# Mutating a nanobody against GTPase IMAP family member 8

The target is GTPase IMAP family member 8 from Otophysi.

Target sequence: MDNGKAKNSGNDQVAPPLRLLIVGQKRTGKSSVGNTILGRDAFNTRGGADSAVAHGESEGRQLMLVDACGWGTDENLVPKQEKLELFNALSLCEPGPHILLLVIPLLYFSHCEKASLQKRMEILTEGVWRHTMVVFTLGDRLRDYRIQDHIQTAGKDLQWLMEKCRYKYHVLNNKMPQDRQQVSGLLDHAEDMLMENGGWHFSLHMYCRLEEEWSRREREMKEKILERKDGLGKTSQGLAVVPNHSQKCGLYVNDTLVKLVNHG

Starting nanobody, numbered sequentially along the chain: QVQLVESGGGLVQAGGSLRLSCAASGYTFRILIMGWYRQAPGKERELVAGILWDGRSTYYADSVKGRFTISRDNAKNTVYLQMNSLKPEDTAVYYCAASEDGPSPYDYWGQGTQVTVSS

Folding the sequences together gives this model.
């Protein structure tokens, strides 16, 4: 018998895949994370420009991995091409990723990296953080490195990241792909996060619509309160206008985003 | 203060159909997502299907996709689960759940209704 960790234990050998989207900055070992997880050279680590999909079984689990194009470093603007490539990567992960793996090289996270990362994650709404696990990649000298000590003494930029991902992180050593326990632990953590999310995958359109609807309801409630405070009593509704930040993530992109929505 | 009341469970032969209903009452202003979960004996509770407030965006577990349909009657604050082509593996207690701000955590749960599929 399987150990009971499978979420669909009634559907043994055709269990649906766990869908992982790997994101991060160029030249951070991002594609190596995908290869370590799959235990084979599924992704090009030498600078391929395109998002890639790989399927496979790893540690007793069926996986679908999408290795997104690595993003750049601009702190103030996300180039249109990067936005389109990110949305294409999401579309490859039909109907949407269960978990985003955000690859961070542990020793290279400062204010510049934070600013660049923040601009890219904002495109995906605040809801994306519920689905995001930070995967720290280690360099050559990593056996004695104490990740918990590093996080506890980290400056404000890494602490911001840890708070955003609710301390959902994992460490991978891509120099030791034969250490399958590190991968099994990552996959266990990813499934725990999926269970916390009630089985929902990340859907950009879903979170955009949730943010818009909640903002609309808050505006209506606030306007109703203001009308009672003015003592008029003639109207029972109305909320203050809230800036429409959610529409920016959905409306500036071609029909690809619309197709993602139809599955989400 | 939201109450979820389920109905429609029962015993059915494999290949048969059932329709579950879940009526939400009370202060539902903050409820944006409703869904169905199930729990078989000795297993963890799992999501079966979910639906957003407007009835258009739905989610299905892969094990039920194509066989189950979630829908919503906006006028009644009621969510339905149409279960077709039932299998013995679908036997479980089915729970209605509702959430305010996202798909997790779910804030409100019904008492559950038993669905038993005989072979």
């Amino acid at each position: 018998m399987d150990n009971g960790k499978a979420k669909n234990s009634g559907n043994d050998q055709v269990a649906p895949p766990l869908r992982l989207l790997i994101v991060g900055q160029k030249r951070t070992g991002k594609s190596s994370v995908g290869n370590t997880i799959l235990g084979r050279d599924a992704f090009n680590t030498r600078g391929g420009a395109d998002s890639a999909v790989a399927h496979g079984e790893s540690e007793g689990r069926q996986l679908m991995l999408v290795d997104a194009c690595g993003w750049g470093t601009d702190e103030n603007l996300v180039p249109k091409q990067e936005k389109l490539e990110l949305f294409n990567a999401l579309s490859l992960c039909e109907p949407g990723p269960h978990i985003l793996l955000l690859v961070i090289p542990l020793l290279y996270f400062s204010h510049c990296e934070k600013a660049s990362l923040q601009k890219r994650m904002e495109i995906l709404t605040e809801g994306v953080w519920r689905h995001t696990m930070v995967v720290f990649t280690l360099g050559d000298r990593l056996r004695d490195y104490r990740i918990q000590d590093h996080i506890q003494t980290a400056g404000k930029d890494l602490q911001w990241l840890m708070e955003k991902c609710r301390y959902k992180y994992h460490v991978l050593n891509n120099k030791m792909p034969q250490d399958r326990q590190q991968v099994s632990g990552l996959l266990d953590h990813a499934e725990d996060m999926l269970m916390e999310n009630g089985g929902w995958h990340f859907s950009l359109h879903m979170y955009c619509r949730l943010e818009e609807e909640w903002s609309r309801r808050e505006r209506e409630m606030k306007e109703k309160i203001l009308e009672r405070k003015d003592g008029l009593g003639k109207t029972s509704q109305g909320l203050a206008v809230v800036p429409n930040h959610s529409q920016k993530c959905g409306l500036y992109v071609n029909d690809t985003l619309v197709k993602l929505v139809n599955h989400g | 203060q939201v109450q979820l009341v389920e109905s429609g469970g029962g015993l059915v032969q494999a290949g048969g159909s059932l329709r579950l209903s879940c009526a939400a009452s009370g202060y539902t202003f903050r409820i944006l997502i409703m869904g169905w979960y199930r729990q078989a004996p000795g297993k963890e509770r799992e999501l079966v299907a979910g639906i957003l407030w407007d009835g258009r965006s739905t989610y299905y577990a892969d094990s039920v996709k194509g066989r189950f349909t979630i829908s919503r009657d906006n006028a009644k604050n009621t969510v339905y689960l149409q279960m077709n082509s039932l299998k013995p593996e679908d036997t479980a207690v089915y729970y209605c759940a509702a959430s305010e701000d996202g798909p997790s955590p779910y804030d409100y749960w019904g008492q559950g209704t038993q669905v038993t599929v005989s072979s």

All structures and outcomes here are computed predictions about the binding interface, not measurements.

## Step 1

Would the binder mutations I31→Q, G50→L and P103→V strengthen the starting design's grip?

Result: No, the predicted grip is far weaker. In the starting design, CDR3 residue P103 nestles against target W200, M206 and Y207, while I31 and G50 only graze target R217 and W200, respectively. The variant cannot be placed reliably. Losing proline's rigid ring or crowding position 50 could be responsible. The starting design remains the template, the best design so far.

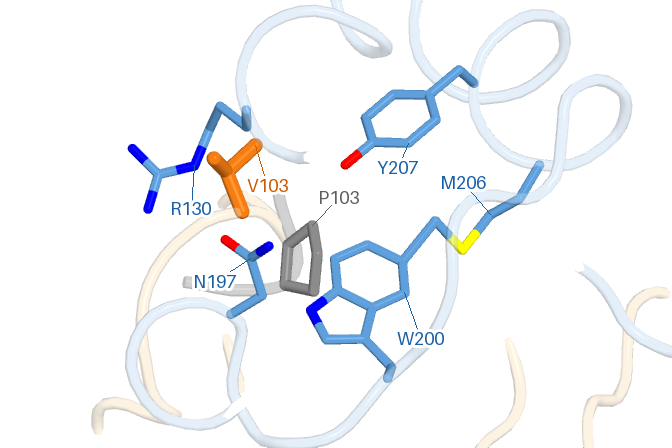
P103→V near target W200, M206 and Y207, with the old side chain gray, the new one orange and target residues blue. In every panel, a dashed line is a polar contact in that particular model; the text counts only contacts that most of the models share.

## Step 2

Do W53→N, D54→Y and P103→N leave binding better or worse than the template's?

Result: Worse, by prediction. In the template's CDR2, W53 lies against target R209 and E213, and D54 forms a salt bridge with that arginine. The variant gives up the indole ring, the negative charge and the CDR3 proline together. It has no dependable pose, and any of these losses could matter.

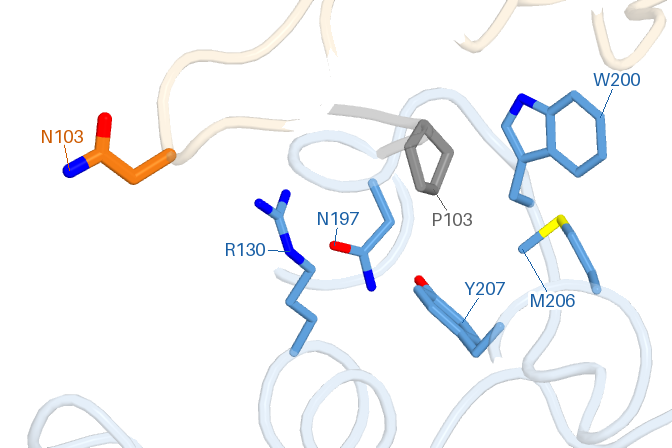
P103→N, overlaid on the template's pose, near target W200, M206 and Y207.

## Step 3

What verdict would you give R30→L with G102→R?

Result: Favourable; predicted binding goes up, and both mutations enter the template. In CDR1, L30 rests on target W214 as the arginine did. G102 brushed target L210, whereas R102 finds no lasting partner, and binder S57 loses its hydrogen bond to target R209. These contacts do not explain the gain, though removing a positive charge near target R217 may help.

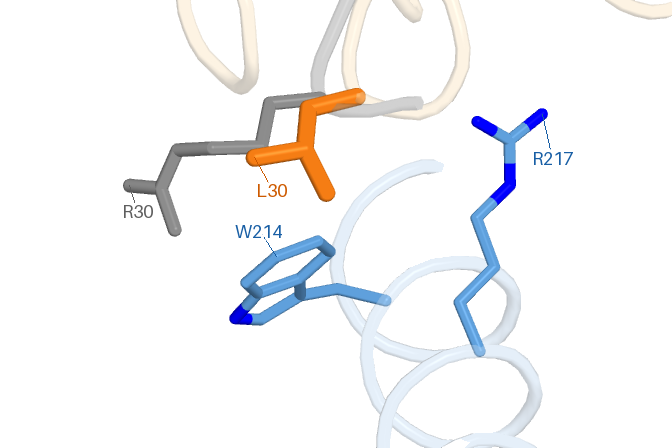
R30→L beside target W214 and R217.

## Step 4

How, do F29→S, L30→D and S104→E change binding?

Result: They erode predicted binding severely. Binder F29 leans on target R217 and M221, and L30 on W214. Binder S104 hydrogen-bonds to target R130 and the backbone of E196 and G198. No trustworthy pose emerges for the variant. Stripping hydrophobic surface from CDR1 and bringing glutamate near target E196 are both plausible costs.

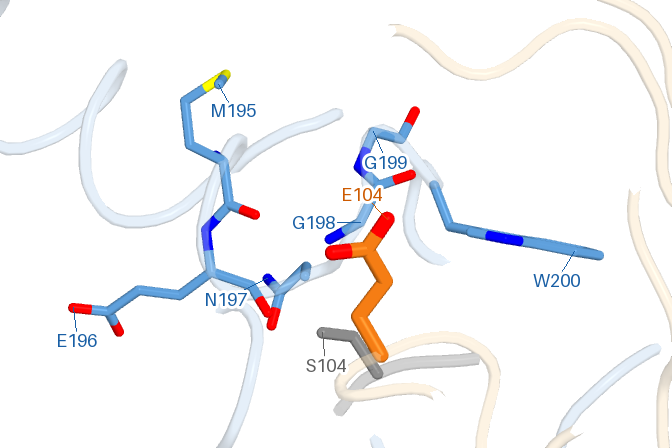
S104→E, overlaid on the template's pose, near target E196, N197 and G198.

## Step 5

Could L32→I boost affinity for the target?

Result: No, predicted binding drops sharply. L32 in CDR1 fits against L210, E213 and R217 on a target helix, and the isoleucine variant has no reliable placement. Both side chains are hydrophobic and equal in size, so shape probably matters: isoleucine branches closer to the backbone.

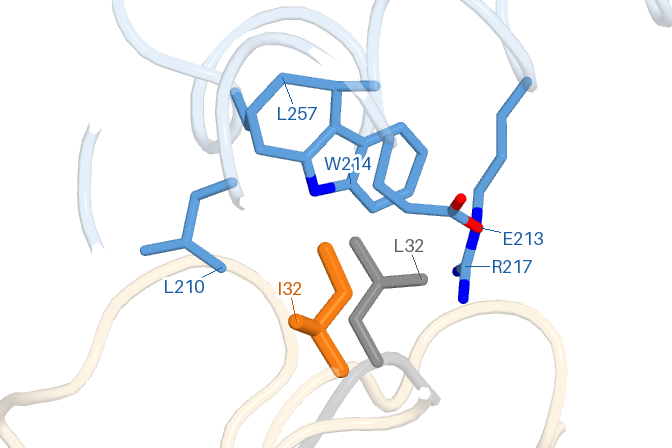
L32→I among target L210, E213, W214 and R217.

## Step 6

Does the variant with L52→F and D101→F hold the target more tightly?

Result: Seemingly not; its modelled grip loosens greatly. In the template, L52 sits against target M206, and D101 skims target L210. The variant's position is too uncertain to assign contacts. A ring may be too bulky at position 52, or replacing aspartate may disturb CDR3.

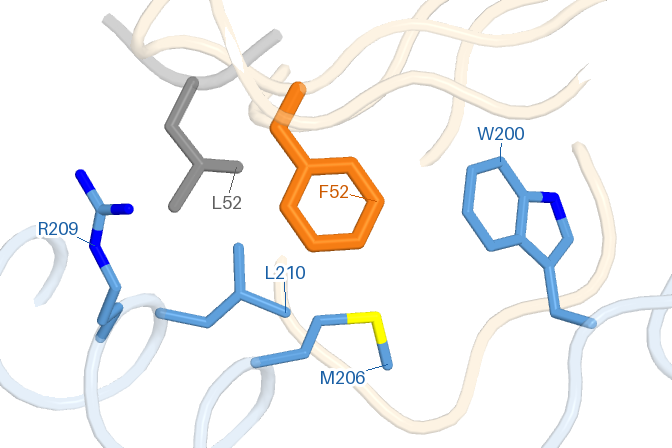
L52→F near target W200, M206, R209 and L210.

## Step 7

Would W53→Y, D101→V and P105→W strengthen the grip?

Result: No, they weaken the predicted grip. The binder adopts a different pose, with position 53 moving from target R209 and E213 to M206 and L210. Position 101 stays marginal. Where P105 grazed target R130, tryptophan spreads over E126, G127, R130 and R166. This new patch apparently fails to compensate for leaving the old arrangement.

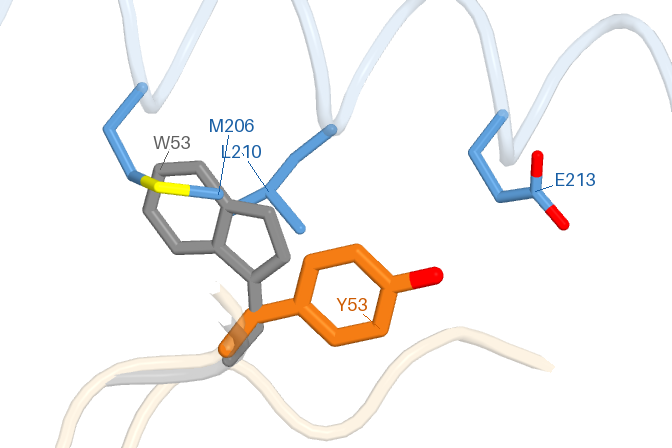
W53→Y near target M206, L210 and E213, with the old binder overlaid on the new pose.

## Step 8

Does L30→D alone leave binding better or worse than the template's?

Result: Neither; predicted binding looks about equal, and the template keeps L30. Aspartate lies against target W214 just as leucine does, so this position seems not to require a hydrophobic side chain. The loss in step 4 therefore probably involves F29→S, S104→E or both.

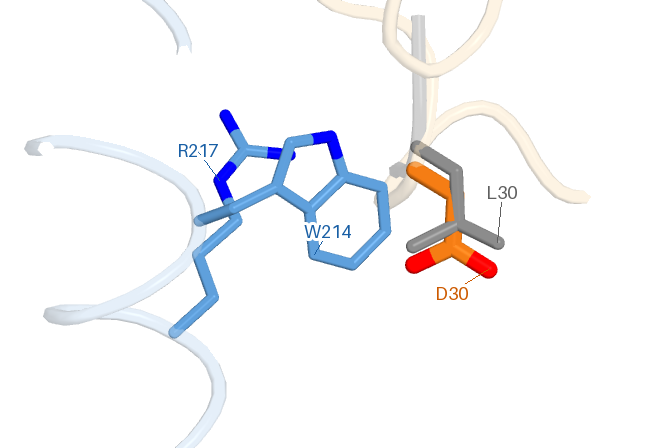
L30→D beside target W214 and R217.

## Step 9

What verdict would you give P103→M?

Result: Strongly unfavourable; predicted binding falls steeply. Proline's fit against target W200, M206 and Y207 gives way to no credible pose. Methionine is also nonpolar, so hydrophobicity alone seems insufficient. Proline's compact ring and backbone restraint probably both matter, consistent with the valine and asparagine variants.

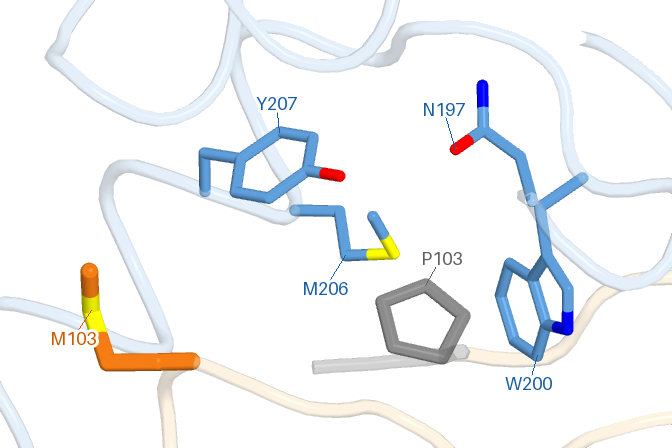
P103→M, overlaid on the template's pose, near target W200, M206 and Y207.

## Step 10

How do I31→M, L52→I and R56→S change binding?

Result: They boost predicted binding, and all three join the template. The pose shifts. I52 keeps leucine's contact with target M206 and adds R209, while binder S57 also settles on M206. S56 lightly touches target H205 and R209, where R56 had no steady partner. M31 loses isoleucine's glancing contact with target R217. Binder F29 also loses its backbone hydrogen bond to that arginine, and Y59 leaves target M206. Closer CDR2 packing and less positive charge near target R209 may outweigh these losses, but no mutation is isolated.

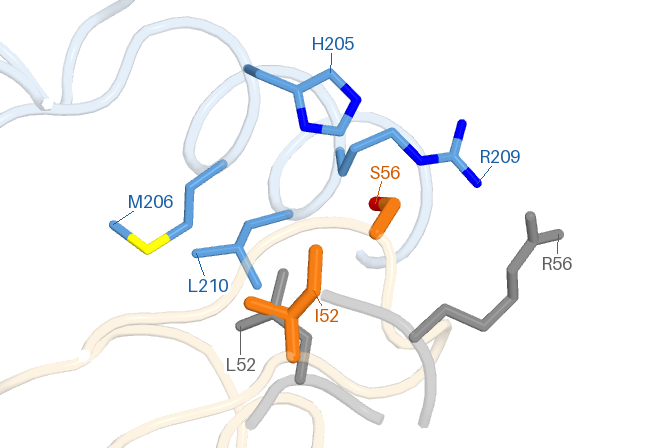
L52→I and R56→S near target H205, M206, R209 and L210.

## Step 11

Could G50→R with Y106→A boost affinity?

Result: No, binding is expected to fall greatly. R50 presses on target W200, which glycine hardly reached, but A106 loses tyrosine's hydrogen bond to it. The pose shifts, and framework residues Y37 and L47 lose, respectively, a hydrogen bond to target G198 and packing against G199. Added bulk may push this target loop away, or the missing tyrosine may release it.

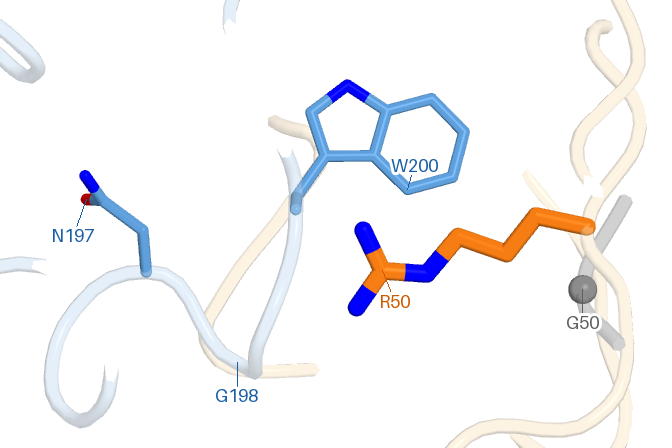
G50→R near target N197, G198 and W200.

## Step 12

Does the E100→D variant hold on more tightly?

Result: Seemingly not; its computed grip is much looser. E100 in CDR3 only brushes target W214 and R217, while D100 brushes R130 in a shifted pose. Such faint contacts do not explain the large loss. Since the charge is unchanged, glutamate's extra length may support the loop's shape.

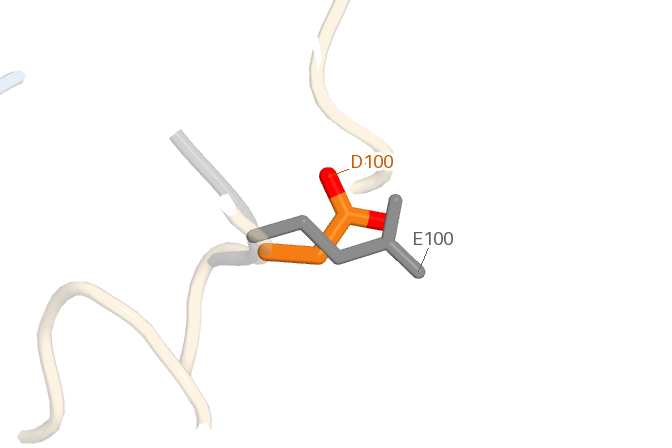
E100→D, with the old binder overlaid on the new pose and no target residue close enough to draw.

## Step 13

Would F29→S, L30→D and S56→R strengthen the grip?

Result: No, the predicted grip weakens. S29 loses phenylalanine's packing on target R217, while position 30 trades a backbone hydrogen bond to that arginine for a salt bridge. R56 puts a positive charge close to target R209. Lost packing and repulsion plausibly outweigh the new ion pair.

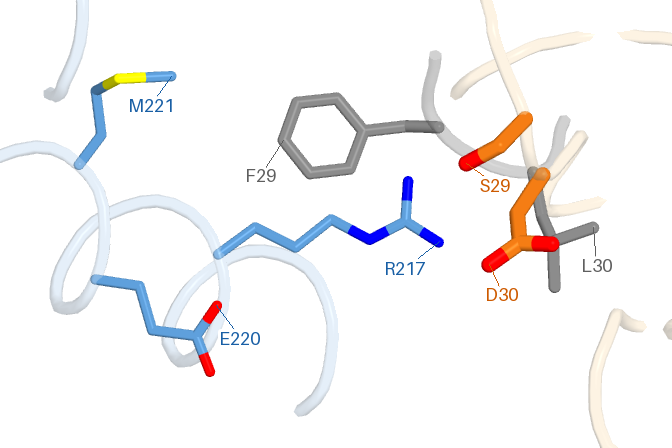
F29→S and L30→D near target R217, E220 and M221.

## Step 14

Does S104→G leave binding better or worse than the template's?

Result: Better, by prediction, and the template takes G104. Serine hydrogen-bonded to the backbone of target E196 and rested on N197, whereas glycine only skims these residues, R130 and G198. Lost contacts cannot explain the gain. Glycine's small size and backbone freedom may ease strain beside binder P103.

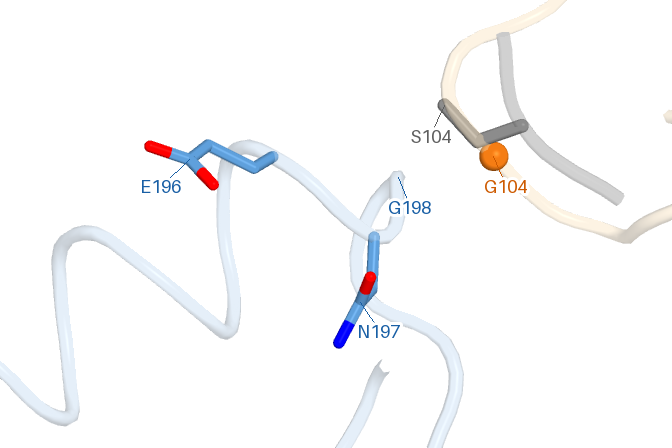
S104→G beside target E196, N197 and G198.

## Step 15

What verdict would you give F29→Y?

Result: Neutral; predicted binding is about flat, so F29 stays. Tyrosine retains packing on target R217 but not M221, and binder R102 gains contact with target R130. Either ring seems able to lie along target R217, with no evident benefit from the hydroxyl.

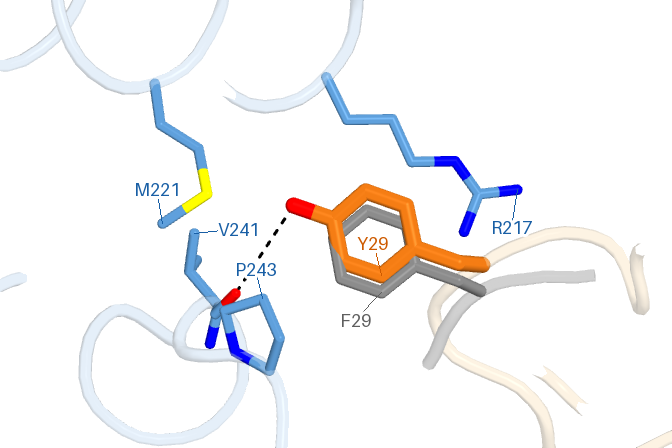
F29→Y near target R217 and M221.

## Step 16

How do L30→D, L32→I and I52→L change binding?

Result: They erode predicted binding heavily, leaving the template unchanged. I32 keeps target L210 and E213 but loses W214 and R217. Binder position 30 loses its backbone hydrogen bond to that arginine, and F29 its packing there. L52 still meets target M206 and R209, though binder S57 leaves M206. Step 5 makes L32→I the leading suspect, without clearing the others.

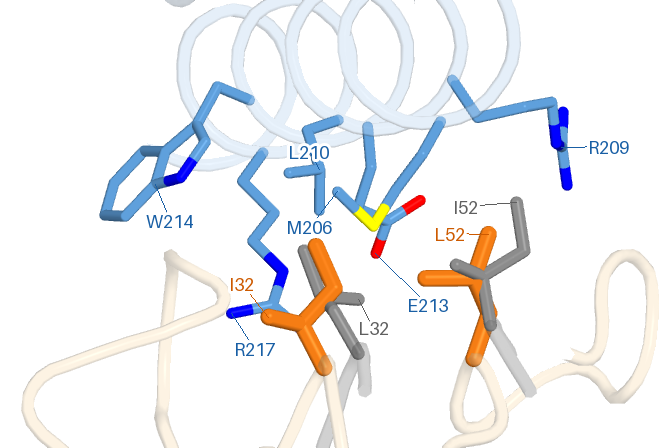
L32→I and I52→L along target M206, R209, L210, E213, W214 and R217.

## The final design and what this target wants

The best design is the template from step 14, carrying R30→L, I31→M, L52→I, R56→S, G102→R and S104→G. It is predicted to bind far better than the start, with moderate confidence in the modelled interface.

Final sequence: QVQLVESGGGLVQAGGSLRLSCAASGYTFLMLIMGWYRQAPGKERELVAGIIWDGSSTYYADSVKGRFTISRDNAKNTVYLQMNSLKPEDTAVYYCAASEDRPGPYDYWGQGTQVTVSS

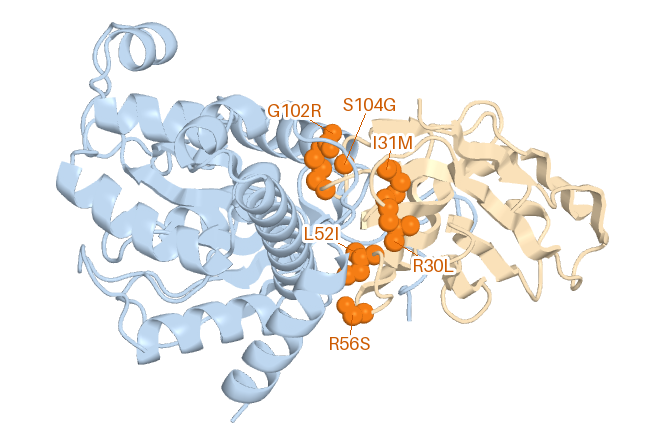
The final complex, with the target pale blue, the binder pale orange and side chains that differ from the start as orange spheres.

Along the target helix from M206 to M221, the predictions favour closely fitted hydrophobic side chains. Binder position 32 prefers leucine against target L210, E213, W214 and R217, and position 29 suits an aromatic ring on target R217. Position 30 is more tolerant. In CDR2, the favoured combination places I52 on target M206 and R209, W53 on target E213, and acidic D54 in a salt bridge with target R209, with small, neutral S56 nearby.

Around target W200, the predictions favour proline at binder position 103, followed by glycine, with E100 retained. Binder I33, L47, Y59 and Y106 also surround this tryptophan, while Y37 hydrogen-bonds to the backbone of target G198.

The clearest things to avoid are replacing P103, putting isoleucine at 32 and shortening E100. Bulky residues at 50 or 52, serine at 29, arginine at 56 and loss of Y106 also look unfavourable, although those predictions come only from combined mutations.